The binder covers a patch of strands and adjoining loops, where glycines and nonpolar side chains lie beside several acidic residues. This surface belongs to the target, a DUF2147 domain-containing protein from Rhodomicrobium.

Target sequence: MKVFHLAAVAGLLIAGPAFAQPKSAAPKPAPAAPAAPAVPSVLGEWLVEDGTAQVRVVSCADGVWGIISWTKGEPGVDSKNPDPAKQTRSVLGMPILLGMKPSADKPGRFDGEVYNAEEGDNYISHISLSSPDVLRIEGCVLGGWICGGQDWTRVNTPPQKGALTDQAVCSELPR

The starting design is a helical minibinder of 64 residues: MYSEEERELHRLIREGFKKKSFEEVYEDFERALKEEDPRLWRLFLRAYAEEFRENFWPSVLGRR

Predicted complex (target, then binder):
């Protein structure tokens, strides 16, 4: 929610070729390298199986997170969240993949939780690539014993103007 | 193909998912069946897993 509202306001992040122009005199130059993904990863923009939403997956210092980045129609409201302060937030910008960490024993898999807004509750979740452009995602009950999953397809559309960087998304996440 | 008994379990599980969380439905059936009817309990576990797989992601995405 705040992430997408701040995209237009975050003028300091206005892109040059691949990165916002720096406004500070002190920092190291941002890498100007092109976005050259050598190896497919779980990160990026994903279209959910029925085409009604997209999820942006980003790497943050505390793990891999996924936010609802687009909905096919008017986004709903997170009205069943257990935190009353979050019950009015838009589904757009809301995190649903929460603090995923690399799996200890399954290379390329990340483990964490998924937020189910219909119930206001978190479930054990894991994600991995089944192919370069297909993300397998699962949500589980009963300590991980029973799982259900989907296949999400990679969206290769260029970033929209005013879109937050991954770093900015990480800064704005409600943890 | 499901037996009549298994089809009824699928129906009851789906009805439960409309009213309660996925785990609450599991717990209700566990209380009713696990000790009282171990055969039906095992049938329930299969039906529950199948129904969970069908309903979880639509629920997460607001498509119940």
């Amino acid at each position: 929610m705040k992430v997408f509202h701040l995209a237009a306001v975050a003028g300091l992040l206005i892109a040059g070729p691949a990165f916002a122009q720096p406004k500070s005199a002190a920092p190291k130059p941002a890498p100007a390298a092109p976005a050259a993904p050598a190896v497919p990863s779980v990160l990026g923009e994903w279209l959910v199986e029925d085409g009604t939403a997209q999820v942006r997956v980003v790497s943050c210092a505390d793990g891999v997170w996924g936010i609802i980045s687009w909905t096919k129609g008017e986004p709903g409201v997170d009205s069943k969240n257990p935190d009353p302060a979050k019950q009015t937030r838009s589904v757009l910008g809301m995190p649903i993949l929460l603090g995923m960490k690399p799996s200890a024993d399954k290379p390329g898999r990340f483990d964490g939780e998924v937020y189910n807004a219909e119930e206001g509750d978190n479930y054990i979740s894991h994600i991995s690539l089944s192919s370069p452009d297909v993300l397998r995602i699962e949500g589980c009950v009963l300590g991980g014993w029973i799982c259900g999953g989907q296949d999400w397809t990679r969206v290769n559309t260029p970033p929209q103007k005013g879109a937050l960087t991954d770093q900015a998304v990480c800064s704005e996440l409600p943890r | 193909m499901y037996s009549e008994e298994e089809r009824e379990l699928h129906r009851l599980i789906r009805e439960g998912f409309k009213k309660k969380s996925f785990e609450e439905v599991y717990e209700d059936f566990e209380r009713a069946l696990k000790e009282e009817d171990p055969r039906l309990w095992r049938l329930f576990l299969r039906a529950y897993a199948e129904e969970f797989r069908e309903n979880f992601w639509p629920s997460v995405l607001g498509r119940r």

Its third helix lies along the target's strands, while its second meets the target around Tyr123 and Leu142. All structures and outcomes here come from prediction, and no affinity has been measured. Each round edits the best design so far, called the reference.

What does Pro58Arg do in the binder's third helix? Predicted affinity is higher, and the variant becomes the reference. Proline has no lasting target contact, whereas Arg58 makes a backbone hydrogen bond to target Glu118. Replacing proline restores a backbone NH and may ease the helix, although the binder also shifts, so the gain need not be local.

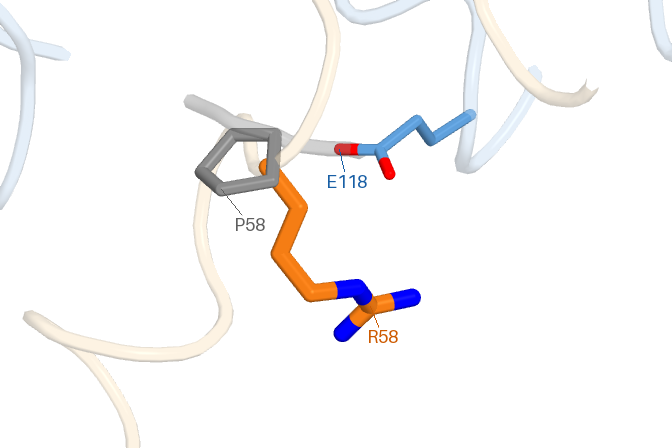
Pro58Arg beside target Glu118, with the old side chain gray, the new one orange and target residues blue. Dashes in these pictures mark polar contacts in a single prediction; some don't hold up in repeat predictions, and the text doesn't count them.

How does Tyr48Leu fare, earlier in the same helix? It gives a far poorer predicted binder. Tyrosine rests against target Ile146, while leucine finds no steady partner, and binder Phe22 loses its packing against target Glu119 and Tyr123. The ring probably supplies reach that leucine lacks.

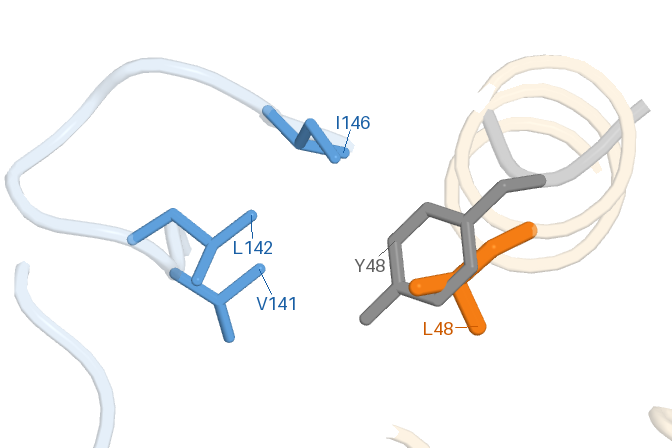
Tyr48Leu with target Val141, Leu142 and Ile146.

What follows from Arg58Gln, which puts a neutral side chain in place of a charged one? The edit is computed to be unfavorable, so arginine stays. The backbone hydrogen bond to target Glu118 disappears. Glutamine also has a backbone NH, which suggests that arginine offers more than the removal of proline, perhaps an attraction to this acidic loop.

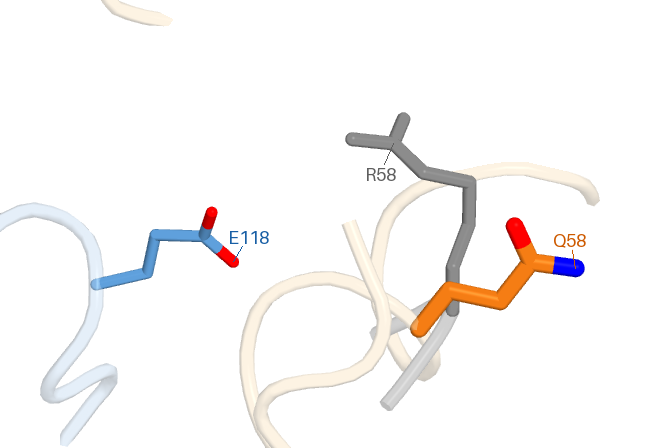
Arg58Gln beside target Glu118.

What if Leu61Gln makes the end of the third helix more polar? Predicted affinity is about the same, and the reference keeps leucine. Leucine touches target Ala53, Ile68 and Thr71; glutamine touches Thr71 and Val91 and hydrogen bonds to the Thr52 backbone. The new bond may offset the lost nonpolar contact.

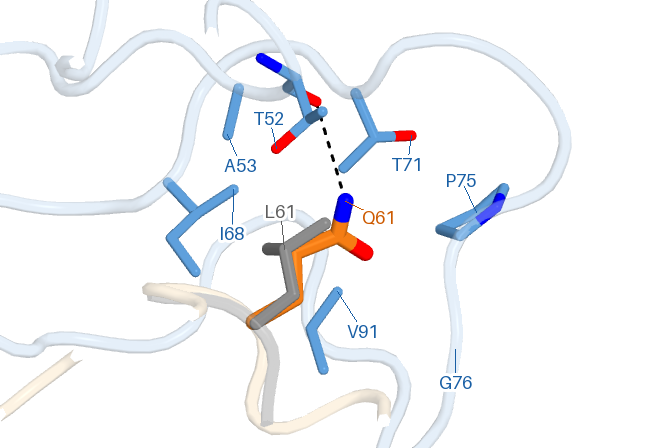
Leu61Gln among target Thr52, Ala53, Ile68, Thr71 and Val91.

How do Trp57Asp, Arg58Tyr, Leu61Met and Arg64Gln act together? They are predicted to destabilize the complex greatly. The variant cannot be placed reliably, so its contacts are unknown. In the reference, binder Trp57 lies against target Ile96, Val114, Ile137 and Trp152, a nonpolar setting likely to suit aspartate poorly, but no single edit can be blamed.

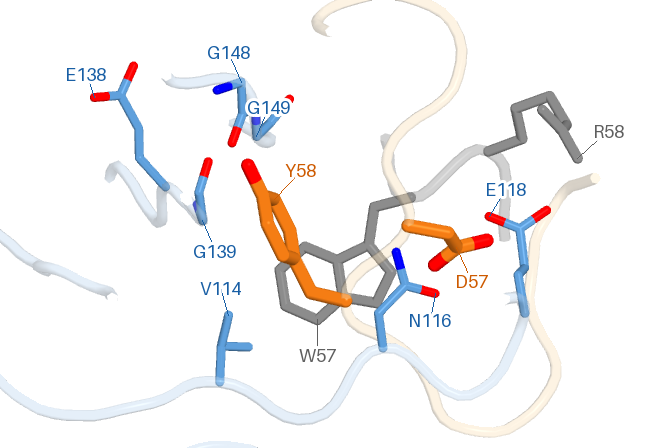
Arg58Tyr and Trp57Asp laid onto the earlier design's pose, near target Val114, Glu118 and Gly149.

What comes of reversing a charge in the second helix with Glu23Arg? The result is a better predicted binder and the new reference. Glutamate contacts target Val141 and the Leu142 backbone. In a shifted pose, arginine instead forms a salt bridge with target Asp121, hydrogen bonds to the Asn122 backbone and lies against Tyr123. A long, positive side chain seems well matched to this acid and its neighboring ring.

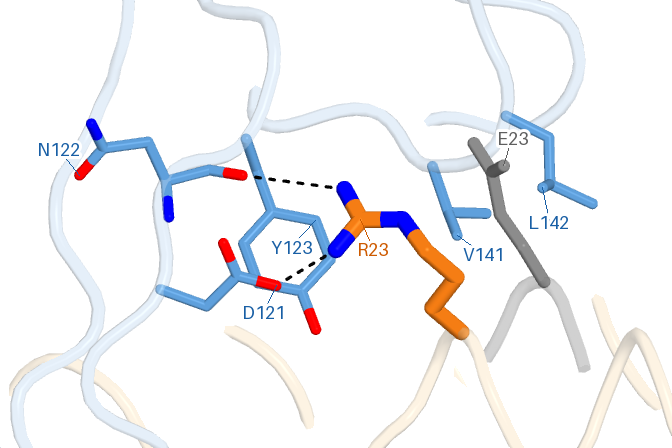
Glu23Arg with target Asp121, Asn122, Tyr123, Val141 and Leu142.

What happens when Leu61Ala shortens a side chain? Predicted affinity is much lower. Leucine in this reference sits against target Val48 and Trp152, whereas alanine only grazes other residues nearby. The binder moves, and its Arg23 loses the salt bridge to target Asp121. Since glutamine is tolerated in an earlier reference, size may matter more here than strict hydrophobicity.

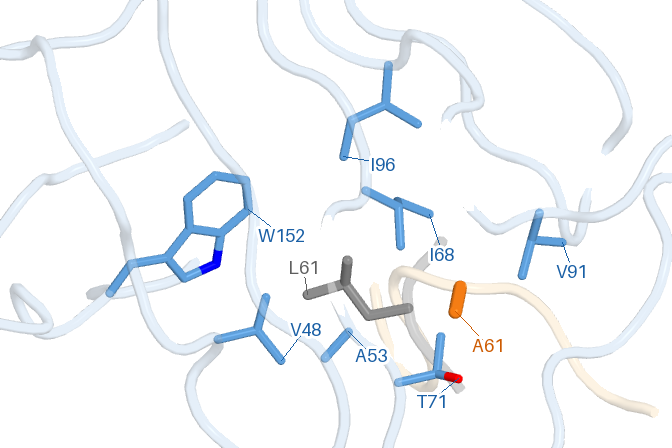
Leu61Ala near target Val48, Ala53, Ile68 and Trp152.

Where do Phe22Leu, Arg23Tyr and Arg63Ser lead? The set is computed to be strongly unfavorable. Binder Leu22 keeps the backbone bond to target Glu119 but lacks the ring's packing against Glu119 and Tyr123. Binder Tyr23 gives up the salt bridge to target Asp121, and Ser63 in the tail leaves target Ala117. Any of these losses could contribute.

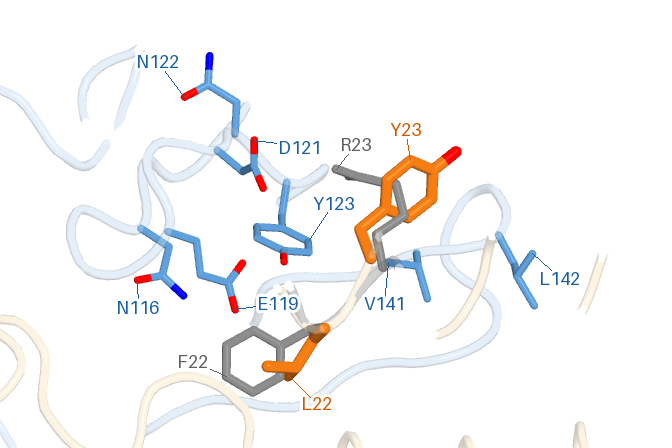
Arg23Tyr and Phe22Leu with target Glu119, Asp121 and Tyr123.

What is the effect of Gly16Ala, Glu30Lys and Arg53Lys, one in each helix? They are predicted to stabilize the complex, and all three are carried forward. Binder positions 16 and 30 have no steady target contact, and Lys53 trades a hydrogen bond to the target's Cys147 backbone for packing there. These contacts do not explain the gain, though alanine generally favors a helix more than glycine does.

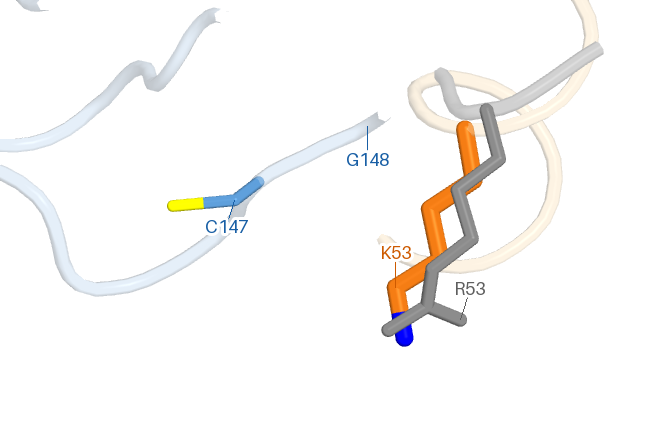
Arg53Lys beside target Cys147 and Gly148.

What about redistributing polar groups with Phe22Gln, Tyr26Phe and Phe52Tyr? Predicted affinity is lower. Binder Gln22 exchanges ring packing for added hydrogen bonding to target Glu119 and Tyr123, binder Phe26 adds target Val141, and binder Tyr52 bonds to the backbone of target Gly139 and Cys140. The pose shifts, and the new bonds may not repay the cost of taking polar groups out of water.

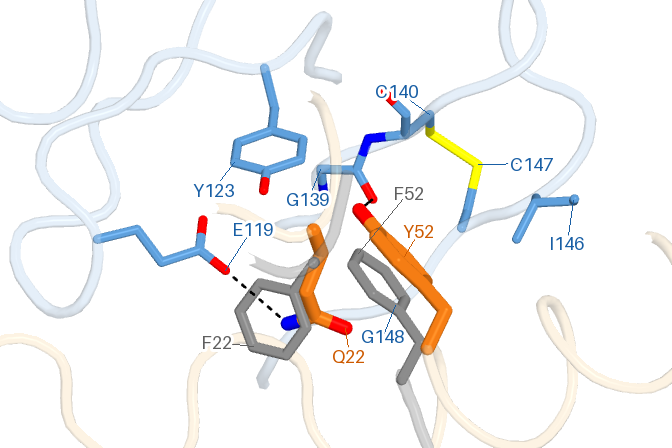
Phe52Tyr and Phe22Gln with target Glu119, Tyr123, Gly139 and Cys140.

How does the design respond to Phe22Tyr, Tyr26Leu, Phe56Tyr and Trp57Met? It becomes a poorer predicted binder. The two second-helix positions keep their partners, but binder Tyr56 leaves target Val114. Binder Met57 loses target Glu138, Trp152 and the hydrogen bond to the Gly148 backbone. Losing tryptophan's broad ring is a plausible cause, though it is not tested alone.

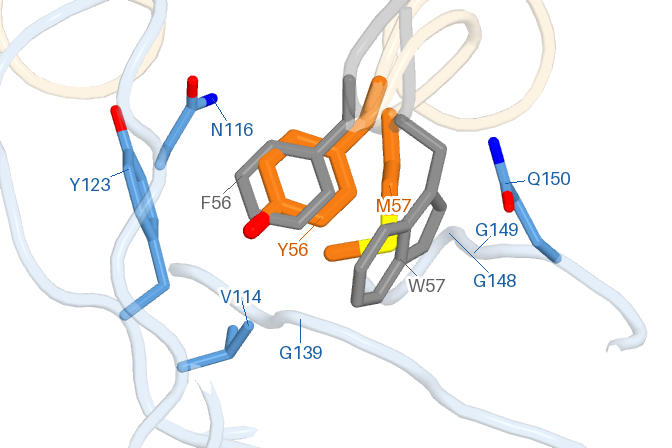
Trp57Met and Phe56Tyr near target Val114, Tyr123, Gly148 and Gln150.

Does Arg63Pro in the binder's tail make a difference? Predicted affinity is essentially unchanged, so the reference stands. Proline meets target Lys80 and Glu118, where arginine has no steady partner. However, the binder shifts and its Ser59 loses a hydrogen bond to target Asn116, so gains and losses may cancel.

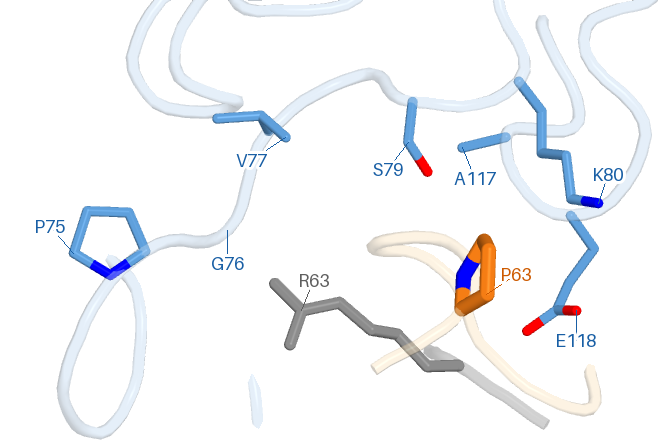
Arg63Pro near target Lys80, Ala117 and Glu118.

What do Arg23Lys, Asp28Glu and Glu36Lys do to the second helix's fit? They are computed to be roughly neutral and are not kept. Binder Lys23 reproduces arginine's contacts with target Asp121, Asn122 and Tyr123, while the other two positions stay out of steady contact. Either long, positive side chain appears to serve.

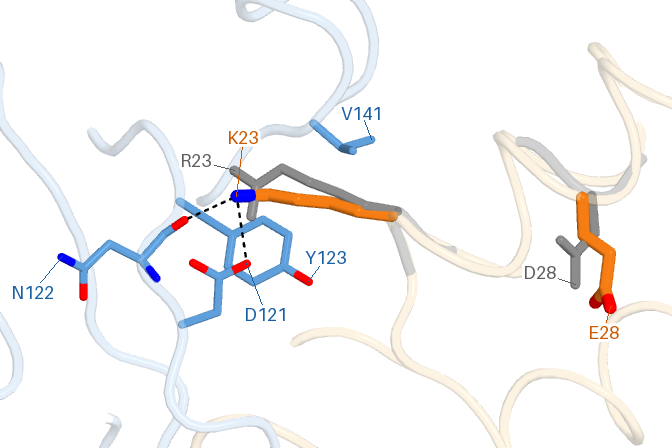
Arg23Lys and Asp28Glu, shown with target Asp121, Asn122 and Tyr123.

And if Arg23Glu restores the starting residue? Predicted affinity is far lower. Glutamate touches target Val141, abandoning Asp121, Asn122 and Tyr123, and binder Ser21 and Phe22 each lose an interaction with target Glu119. Repulsion from these two target acids would fit both this result and the tolerance of lysine.

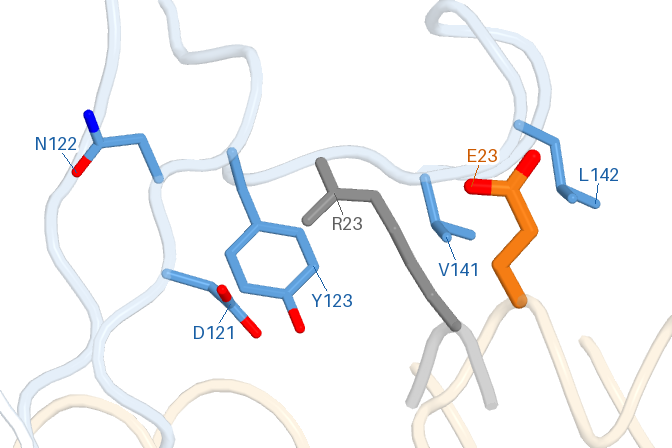
Arg23Glu with target Asp121, Asn122, Tyr123 and Val141.

What results from combining Ser21Arg, Phe22Leu, Tyr48Asp and Phe52Tyr? The combination is computed to be highly unfavorable. No dependable placement emerges, leaving no new contacts to inspect. Aspartate removes the ring that meets target Ile146, recalling Tyr48Leu, but the other three edits also alter interface residues.

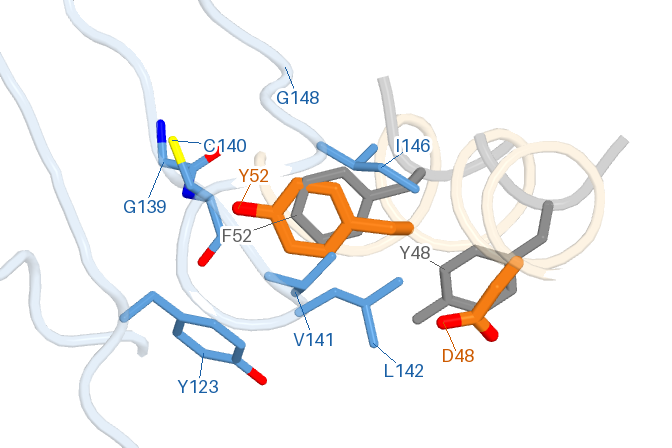
Phe52Tyr and Tyr48Asp with target Gly139, Cys140, Val141 and Ile146.

How do Arg23Val, Tyr26Ile, Phe52Trp and Gly62Lys compare with the reference? They make a much poorer predicted binder. Binder Val23 retains target Tyr123 but loses the polar links to Asp121 and Asn122. Binder Ile26 still meets target Leu142, and Lys62 finds no partner. The bulkier Trp52 adds contacts, yet its neighbor Lys53 leaves target Cys147 and Gly148. Lost charge pairing and crowding are both possible causes.

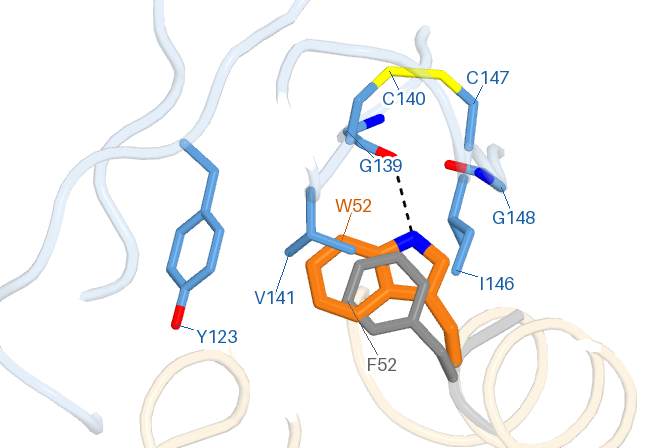
Phe52Trp among target Tyr123, Gly139, Cys140, Cys147 and Gly148.

What do Tyr26Met, Glu50Arg, Gly62Arg and Arg63Pro bring? Together they are computed to be favorable, and the variant becomes the reference. Where glycine has no partner, binder Arg62 forms a salt bridge with target Asp50 and a hydrogen bond with Thr52. Binder Pro63 nestles against target Val91, Ala117 and Glu118, and binder Arg58 gains a salt bridge to that glutamate. Binder Met26 keeps target Leu142, while binder Arg50 makes no steady contact. The new charge pairs may explain the gain, since Arg63Pro alone changes little, but the other edits are not separated.

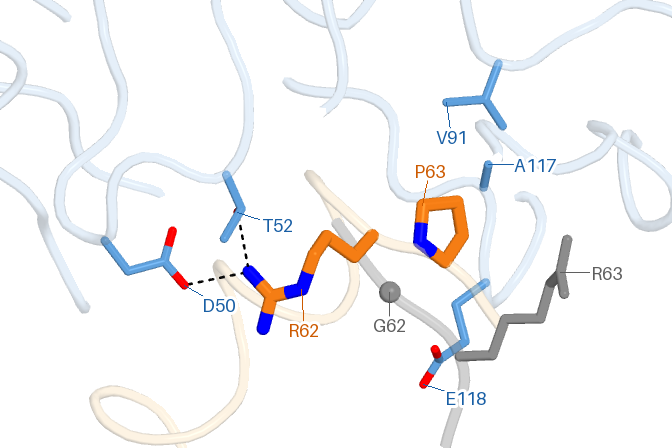
Arg63Pro and Gly62Arg near target Asp50, Thr52, Val91, Ala117 and Glu118, with the old binder laid onto the new pose.

What happens with Met26Ile, Phe52His, Trp57Leu and Arg62Phe? They are predicted to destabilize the complex severely. Binder Ile26 keeps target Leu142, but His52 retains only target Cys147, and binder Leu57 loses target Val114, Ile137 and Trp152. Binder Phe62 exchanges the salt bridge with target Asp50 for nonpolar contacts. Thinner packing over the strands and lost charge pairing probably share the cost.

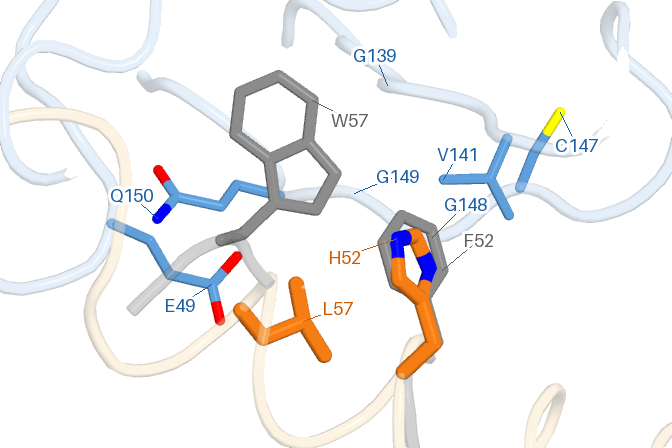
Trp57Leu and Phe52His near target Gly139, Cys147, Gly149 and Gln150, with the old binder laid onto the new pose.

The best design overall carries Gly16Ala, Glu23Arg, Tyr26Met, Glu30Lys, Glu50Arg, Arg53Lys, Pro58Arg, Gly62Arg and Arg63Pro. Its interface is confidently modelled, and its predicted affinity is far higher than that of the start.

Final sequence: MYSEEERELHRLIREAFKKKSFREVMEDFKRALKEEDPRLWRLFLRAYAREFKENFWRSVLRPR

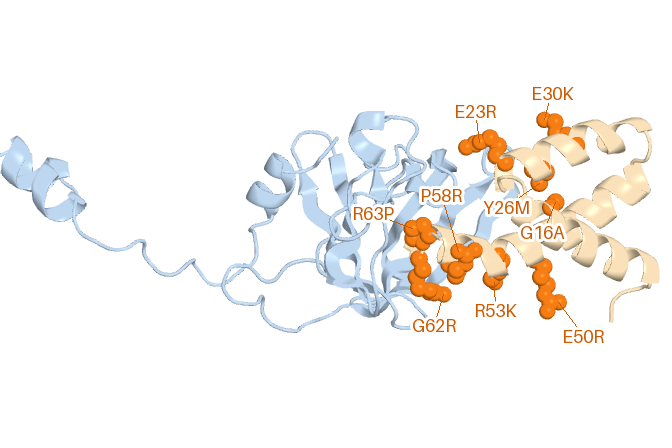
The final complex, with the target pale blue, the binder pale orange and side chains that differ from the start as orange spheres.

For this target, the predictions favor an aromatic core on the binder: Tyr48 against target Ile146, Phe52, Phe56 and Trp57 across the glycine-rich strands, and Phe22 against target Tyr123. Only Tyr48 is tested alone, so the case for the others rests on contacts and combined edits. Binder position 61 appears to need a side chain about as large as leucine or glutamine, while position 26 reaches target Leu142 with a variety of nonpolar groups.

Around that core, the predictions favor long, positive side chains facing the target's acids: arginine or lysine at binder position 23 for Asp121, arginine at 58 for Glu118 and, less certainly, arginine at 62 for Asp50. They disfavor an acid at 23, alanine at 61, and designs that replace core rings with smaller or charged side chains. Extra hydrogen bonds alone do not ensure higher predicted affinity, particularly when packing is given up to make them.